Designing a minibinder against a putative intracellular protease from Staphylococcus saccharolyticus

The binder covered a mixed surface of helices and loops on this putative protease, where exposed aromatic side chains lie among polar and charged ones. The starting design, a 66-residue minibinder, met it mainly with two helices. Every structure and binding effect described here is a computational prediction, not a measurement.

Target sequence: MLDEYADWKSCYLSPILNRSNEWSVQTVSISDSVISLGGFYTKIDTNHNEINPKYDLLLLIGGSSWFTENKTLYDFIQEAFNLNKNAGAICSAVDYLAKHVFLNHYQHTGNSIEIFRQFPKYNSHHNFQPEQIIQDKHFITANGTATLDFTEYVLKTIHFDTAENIKKQIFMNKYGFYEYCKRFGNPYT

Starting binder: RTIDEEYAEFFKYMDEKTDSFRRRIEEADSEEERERLQEEWEEFVNENYARMQRLSSEFMAKYGLR

Folding the sequences together gives this model.
């Protein structure tokens, strides 16, 4: 999580995970607090210096601060790739990965190939696909307009639930309760 | 001036610079000159990256919140 993070890109996924019995959510940043694009002051749970490397999933949430050049941020992301962590990046977070040569071995997407071509070290344009979301192995990249696709693909990658139940959850998020009931019946009765 | 016009003008500028750096590197006479040009290009991008990211974010926000 960096300053000016885009609240809506994480807001479906983080409650699903954190309210489960099997997952807990922890925020990580280069600073002790950040303010979201929505104006929410967010106290950061873990400084990069105190992160336990045994976490199971890394989510890189887009925002207006991914232009930041910070060695500790770079080293943290590099470690996640070296450890082959399950990882997802959405919007401008993917721009950072392209700029810093994290995408060379992955089929990927992002906001635009026109952004990535500006980066001197980006040499993987043949692996770019202009889709809302791309998964290659344990790695997910998403366009900034793909919040619900990002939520679905992350949940599938970690085997959070059956594919059918994940589809139903995404349907509920997208179309709402009354459309859900028409299609699947009332989940409370 | 609109966000659409500002976005287009900025990326035209960036594309022209990027194409120029690629040609200069391709035409360089020595490895020392290629390394110098690579560093100059990286510095250019770093100087413009914050603006590129803000313009991309504003363009996406115009359409992405609907």
């Amino acid at each position: 999580m960096l300053d000016e993070y885009a609240d809506w890109k994480s807001c479906y996924l983080s409650p699903i995970l954190n309210r489960s019995n099997e997952w807990s959510v922890q925020t990580v940043s280069i600073s002790d607090s950040v303010i979201s694009l929505g104006g929410f002051y967010t106290k950061i749970d873990t400084n990069h210096n105190e992160i336990n490397p045994k976490y199971d999933l890394l989510l890189l949430i887009g925002g207006s601060s991914w232009f930041t050049e910070n060695k500790t941020l770079y080293d943290f992301i590099q470690e996640a790739f070296n450890l082959n962590k399950n990882a997802g990046a959405i919007c401008s977070a993917v721009d950072y990965l392209a700029k810093h040569v994290f995408l060379n071995h992955y089929q990927h997407t992002g906001n635009s190939i026109e952004i990535f071509r500006q980066f001197p070290k980006y040499n993987s344009h043949h692996n770019f696909q202009p889709e809302q979301i791309i998964q290659d192995k344990h790695f997910i990249t998403a366009n900034g307009t793909a919040t619900l696709d990002f939520t679905e693909y992350v949940l599938k990658t970690i085997h959070f639930d059956t594919a059918e139940n994940i589809k139903k959850q995404i349907f509920m998020n997208k179309y709402g309760f009354y459309e859900y009931c028409k299609r699947f019946g009332n989940p409370y009765t | 001036r609109t966000i659409d016009e500002e976005y287009a003008e900025f990326f035209k500028y960036m594309d022209e610079k990027t194409d120029s750096f690629r040609r200069r590197i391709e035409e360089a006479d020595s490895e020392e000159e290629r390394e110098r040009l690579q560093e100059e290009w990286e510095e250019f991008v770093n100087e413009n990256y914050a603006r590129m990211q803000r313009l991309s974010s504003e363009f996406m926000a115009k359409y992405g919140l609907r």

Each variant was made from the best design so far, called the parent sequence, and compared with it. Swaps are always in the binder, and the residues they contact are the target's.

F11L/D19L/R22E altered the first helix. F11 had rested on target I115, D19 had formed a salt bridge with R117, and R22 had hydrogen-bonded to the R117 backbone. Predicted affinity dropped sharply. The variant could not be placed reliably on the target, perhaps because both polar links to R117 were altered together.

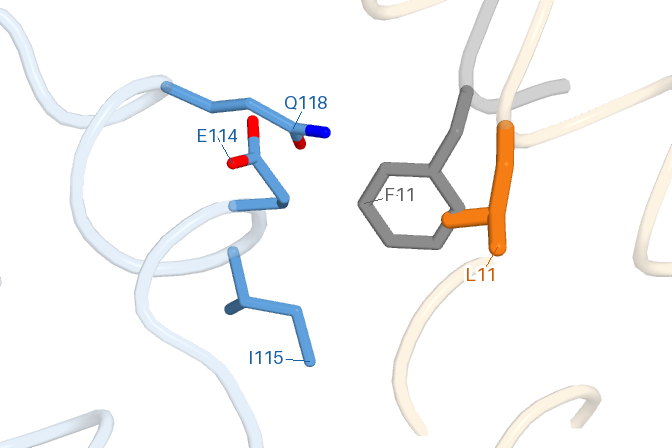
F11L beside target E114, I115 and Q118, with the old side chain gray, the new one orange and target residues blue. These views use one predicted model apiece and draw its polar contacts as dashes; the discussion ignores those that don't recur across predictions.

In D19G/M52R/Q53F, D19 had paired with target R117, M52 had lain against I115, Q118 and F119, and Q53 had hydrogen-bonded to the W66 and F67 backbone. According to the prediction, this variant bound far worse than the parent sequence. No dependable binding position emerged. Glycine cannot form the salt bridge, and arginine probably suited the largely nonpolar surroundings of M52 poorly.

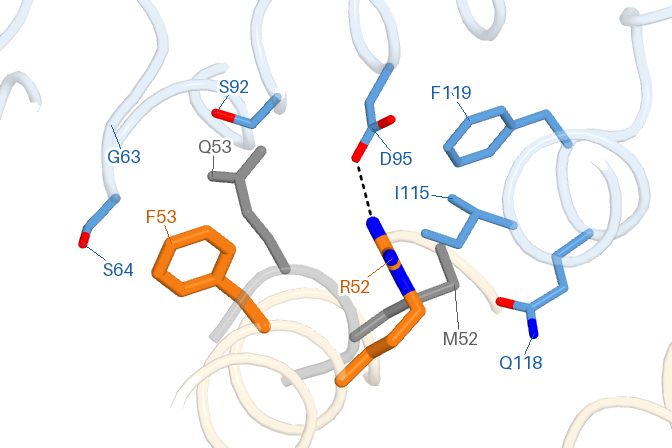
Q53F and M52R near target S92, D95, I115, Q118 and F119.

A50E/Q53M/S57F changed the second helix, where A50 had touched target F67, Q53 had bonded to the W66 and F67 backbone, and S57 had grazed S64. Modelled affinity rose, and this became the parent sequence. E50 stayed against F67, M53 settled among W66, F67, S92 and D95, and F57 reached L37 and G63. Added nonpolar contact plausibly outweighed the lost hydrogen bonds, though no swap was tested alone.

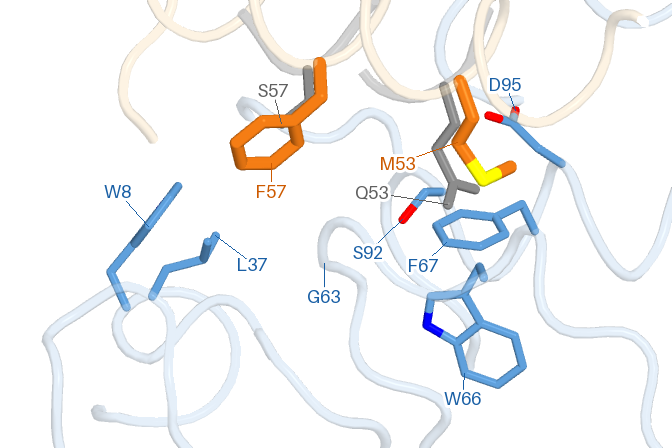
Q53M and S57F with target L37, G63, W66, F67, S92 and D95.

Next came D15R/N46T/L65I. D15 had bonded to target R117 and Q118 while sitting near the like-charged E114, N46 had hydrogen-bonded to K99, and L65 had brushed W8. Predicted affinity fell steeply. I65 leaned on W8, but R15 and T46 hardly reached R117 and K99, and binder T18 lost its bond to Q118. The broken polar links were the likely cost.

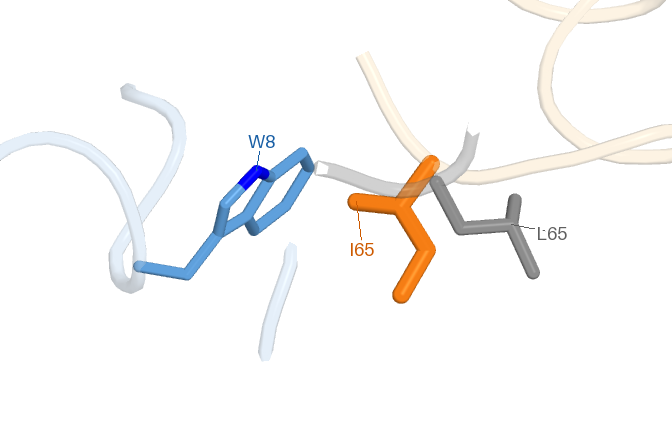
L65I beside target W8.

In Y49E/E50Q/L65Y, Y49 had lain against target F67, K99 and F119 and hydrogen-bonded to the W66 backbone. E50 had touched F67, and L65 had brushed W8. The prediction had this variant binding worse than the parent sequence. Q50 and Y65 kept those partners. E49 gained a salt bridge to K99, but lost F119 and the backbone bond and sat near the acidic E69, which suggests that a charge pair could not replace the ring.

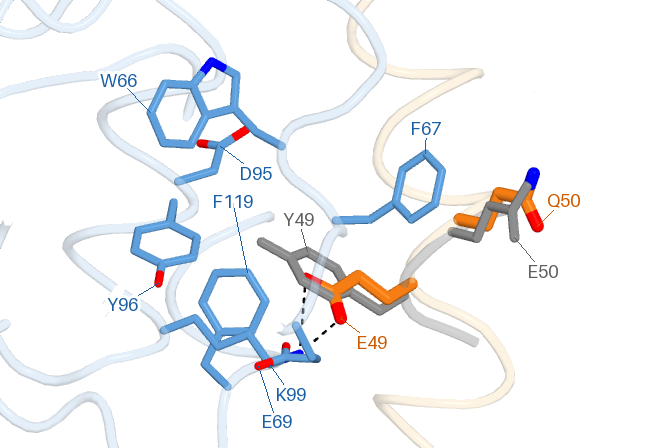
Y49E and E50Q with target W66, F67, E69, K99 and F119.

F11N/D15H/R66Y replaced F11, on target I115, D15, bonded to R117 and Q118, and the binder's terminal R66, which had a backbone hydrogen bond with W8. Computed affinity stayed about level, and the parent sequence was retained. N11 made no lasting contact, H15 hydrogen-bonded to R117 and Q118, and Y66 added contact with W8. Gains and losses may have cancelled.

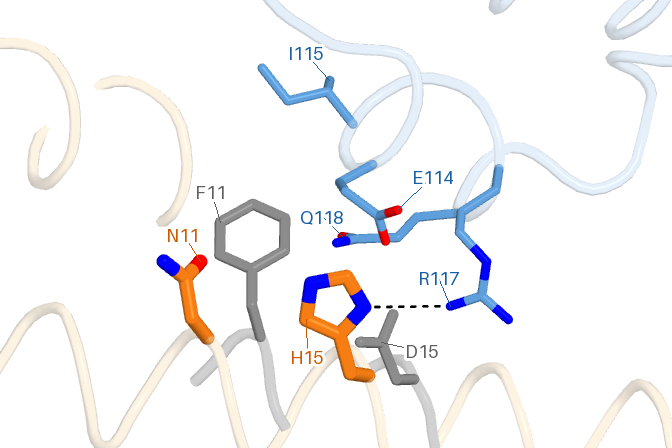
D15H and F11N near target E114, I115, R117 and Q118.

D15Q/N46W/Y49E changed the residues that had held target R117 and Q118 (D15), K99 (N46), and F67, K99, F119 and the W66 backbone (Y49). Predicted affinity went down a long way. Q15 bonded to E114 instead, W46 lay against E69, and E49 paired with K99 but lost both phenylalanines. Weakening the hold of both helices at once probably explains the size of the drop.

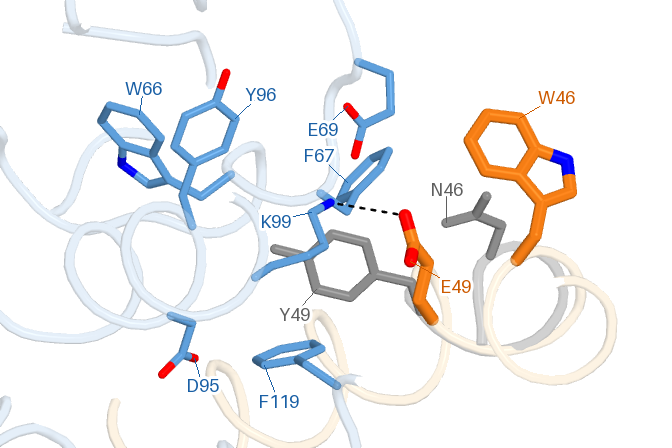
Y49E and N46W with target F67, E69, K99 and F119.

In F11L/D15L/E50R, F11 had touched target I115, D15 had bonded to R117 and Q118, and E50 had touched F67. This variant was predicted to bind far worse than the parent sequence. R50 still met F67, but both leucines only skimmed the target, and binder T18 lost its bond to Q118. Leucine's side chain cannot hydrogen-bond, a likely handicap at position 15.

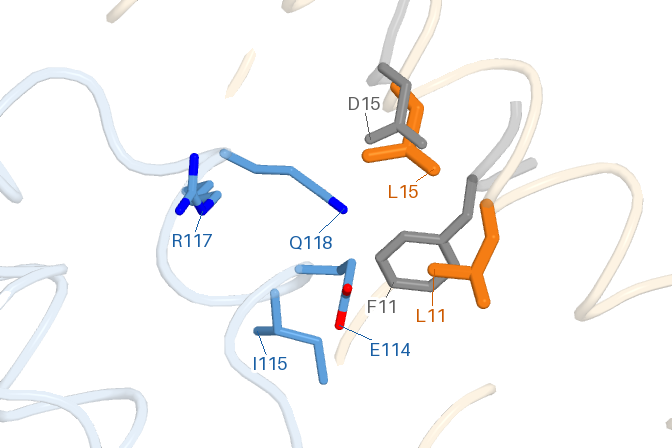
D15L and F11L near target E114, I115, R117 and Q118.

D15N/R54K/M60R replaced D15, between target E114, R117 and Q118, along with R54, against F67, and M60, which had grazed N111. Modelled affinity rose, making this the new parent sequence. N15 hydrogen-bonded to R117 and Q118, K54 stayed on F67, and R60 met N111 more fully. Asparagine may have helped by keeping aspartate's shape without repelling E114, although the other swaps could share the credit.

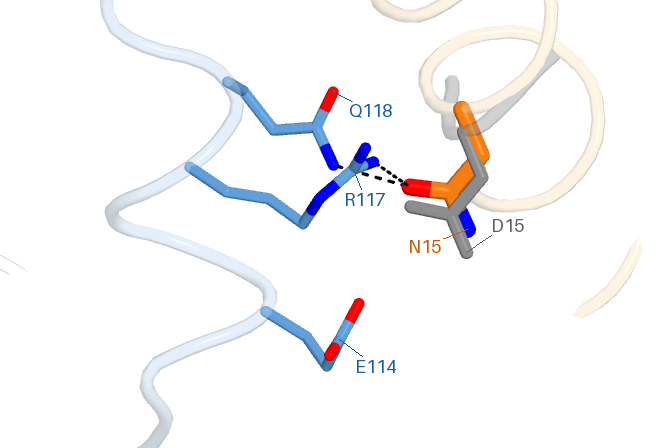
D15N with target E114, R117 and Q118.

In M14L/E32A/R66A, M14 had brushed target Q118, E32 had no lasting contact, and R66 had rested on W8. Predicted affinity went down. L14 and A32 behaved much as before, while A66 kept W8 and added a backbone hydrogen bond with K9. Binder Y49 lost its bond to the target's W66 backbone, but otherwise the contacts explain little.

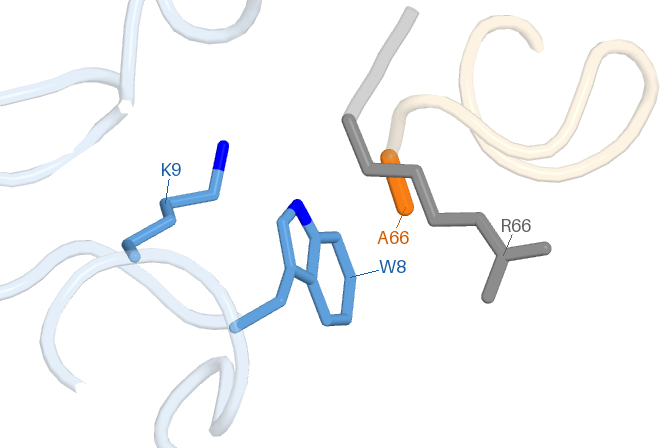
R66A beside target W8 and K9.

N15Y/Y49R/F57R replaced N15, bonded to target R117 and Q118, Y49, spanning W66, F67, E69, K99 and F119, and F57, against L37, G63 and S64. By the prediction, it bound far worse than the parent sequence. Its position on the target was left uncertain. Exchanging two interface rings for charged chains, one beside the positive K99, was a plausible cause.

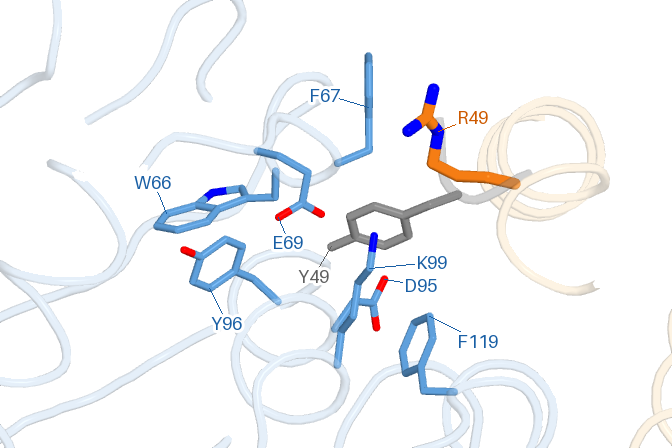
Y49R with target F67, E69, K99 and F119.

In D19E/V45I/R66Q, D19 had paired with target R117, V45 had touched F119 and P120, and R66 had rested on W8. Computed affinity stayed roughly level, so the swaps were not kept. E19 preserved the salt bridge, I45 extended to Q118, and Q66 remained on W8. Retaining the same partners probably accounts for the similar result.

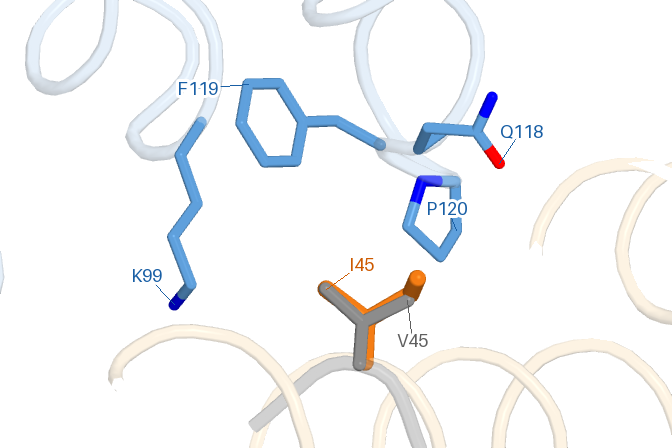
V45I near target Q118, F119 and P120.

E42D/Y49E/R66Y changed E42, which had touched target P120 and formed a salt bridge with K121, Y49, in its site between F67 and F119, and R66, on W8. Predicted affinity went down. Y66 kept W8, but the shorter D42 lost K121. E49 again gained a salt bridge to K99 while giving up F119 and the W66 backbone bond, apparently a poor exchange.

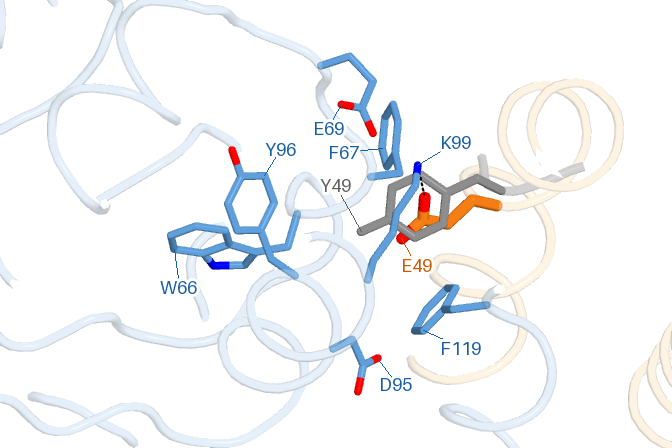
Y49E with target W66, F67, E69, K99 and F119.

In F11M/V45S/S56F, F11 had touched target I115, V45 had lain on F119 and P120, and S56 had grazed I115. This variant was predicted to bind better and became the parent sequence. M11 reached I115 and Q118, S45 hydrogen-bonded to the Q118 backbone, and F56 covered N111, S112 and I115. Fuller burial of I115 and the new bond may both have helped, even though binder E42 lost its salt bridge to K121.

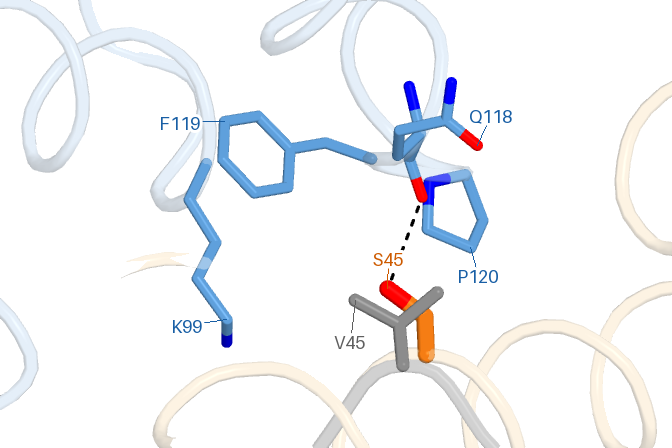
V45S near target Q118, F119 and P120.

M11Y/M14W/Y49H replaced M11, on target I115 and Q118, M14, on Q118, and Y49, which had spanned F67 and F119 and bonded to the W66 backbone. Modelled affinity fell sharply. Y11 kept I115 and W14 kept Q118, while H49 hydrogen-bonded to K99 instead of W66. Binder M52 lost I115, Q118 and F119, so the bulkier rings at 11 and 14 may have pushed it away.

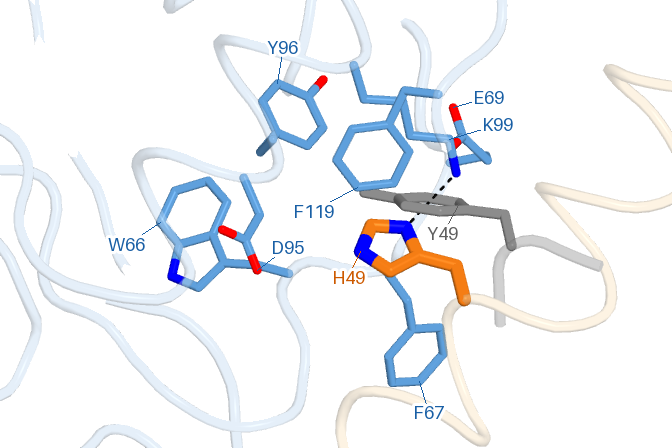
Y49H with target W66, F67, K99 and F119.

The best design overall combined A50E/Q53M/S57F, D15N/R54K/M60R and F11M/V45S/S56F. It was predicted to bind far better than the starting design, with a confidently modelled interface.

Final binder: RTIDEEYAEFMKYMNEKTDSFRRRIEEADSEEERERLQEEWEEFSNENYERMMKLFFEFRAKYGLR

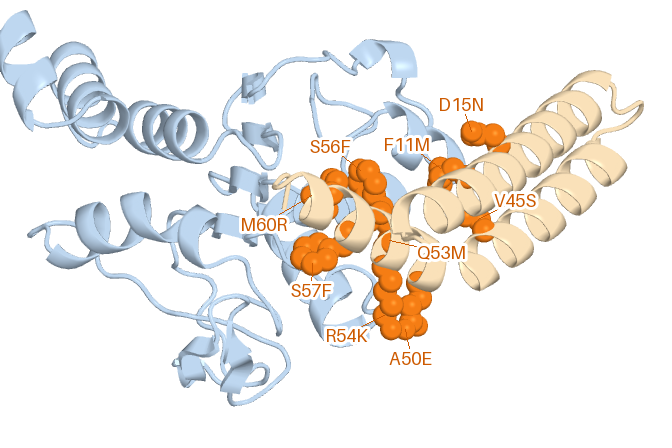
The final complex, with the target pale blue, the binder pale orange and side chains that differ from the start as orange spheres.

Because swaps came in groups, the lessons for single positions are inferences. On the second helix, the predictions favor tyrosine at 49, whose ring lay against target F67 and F119 while it hydrogen-bonded to the W66 backbone. Around it they favor sizeable nonpolar side chains: M52 and F56 over target I115, M53 against F67, and F57 toward L37. Serine at 45 and asparagine at 46 supplied hydrogen bonds to the target's Q118 backbone and K99.

On the first helix, they favor methionine at 11, a compact hydrogen-bonding residue such as asparagine at 15 for target R117 and Q118, and aspartate or glutamate at 19 for R117. Position 66 kept contact with target W8 whichever side chain was tried. The changes to avoid are replacing Y49, removing the acid at 19, and putting a long or nonpolar residue at 15, since every variant that did so was predicted to bind worse.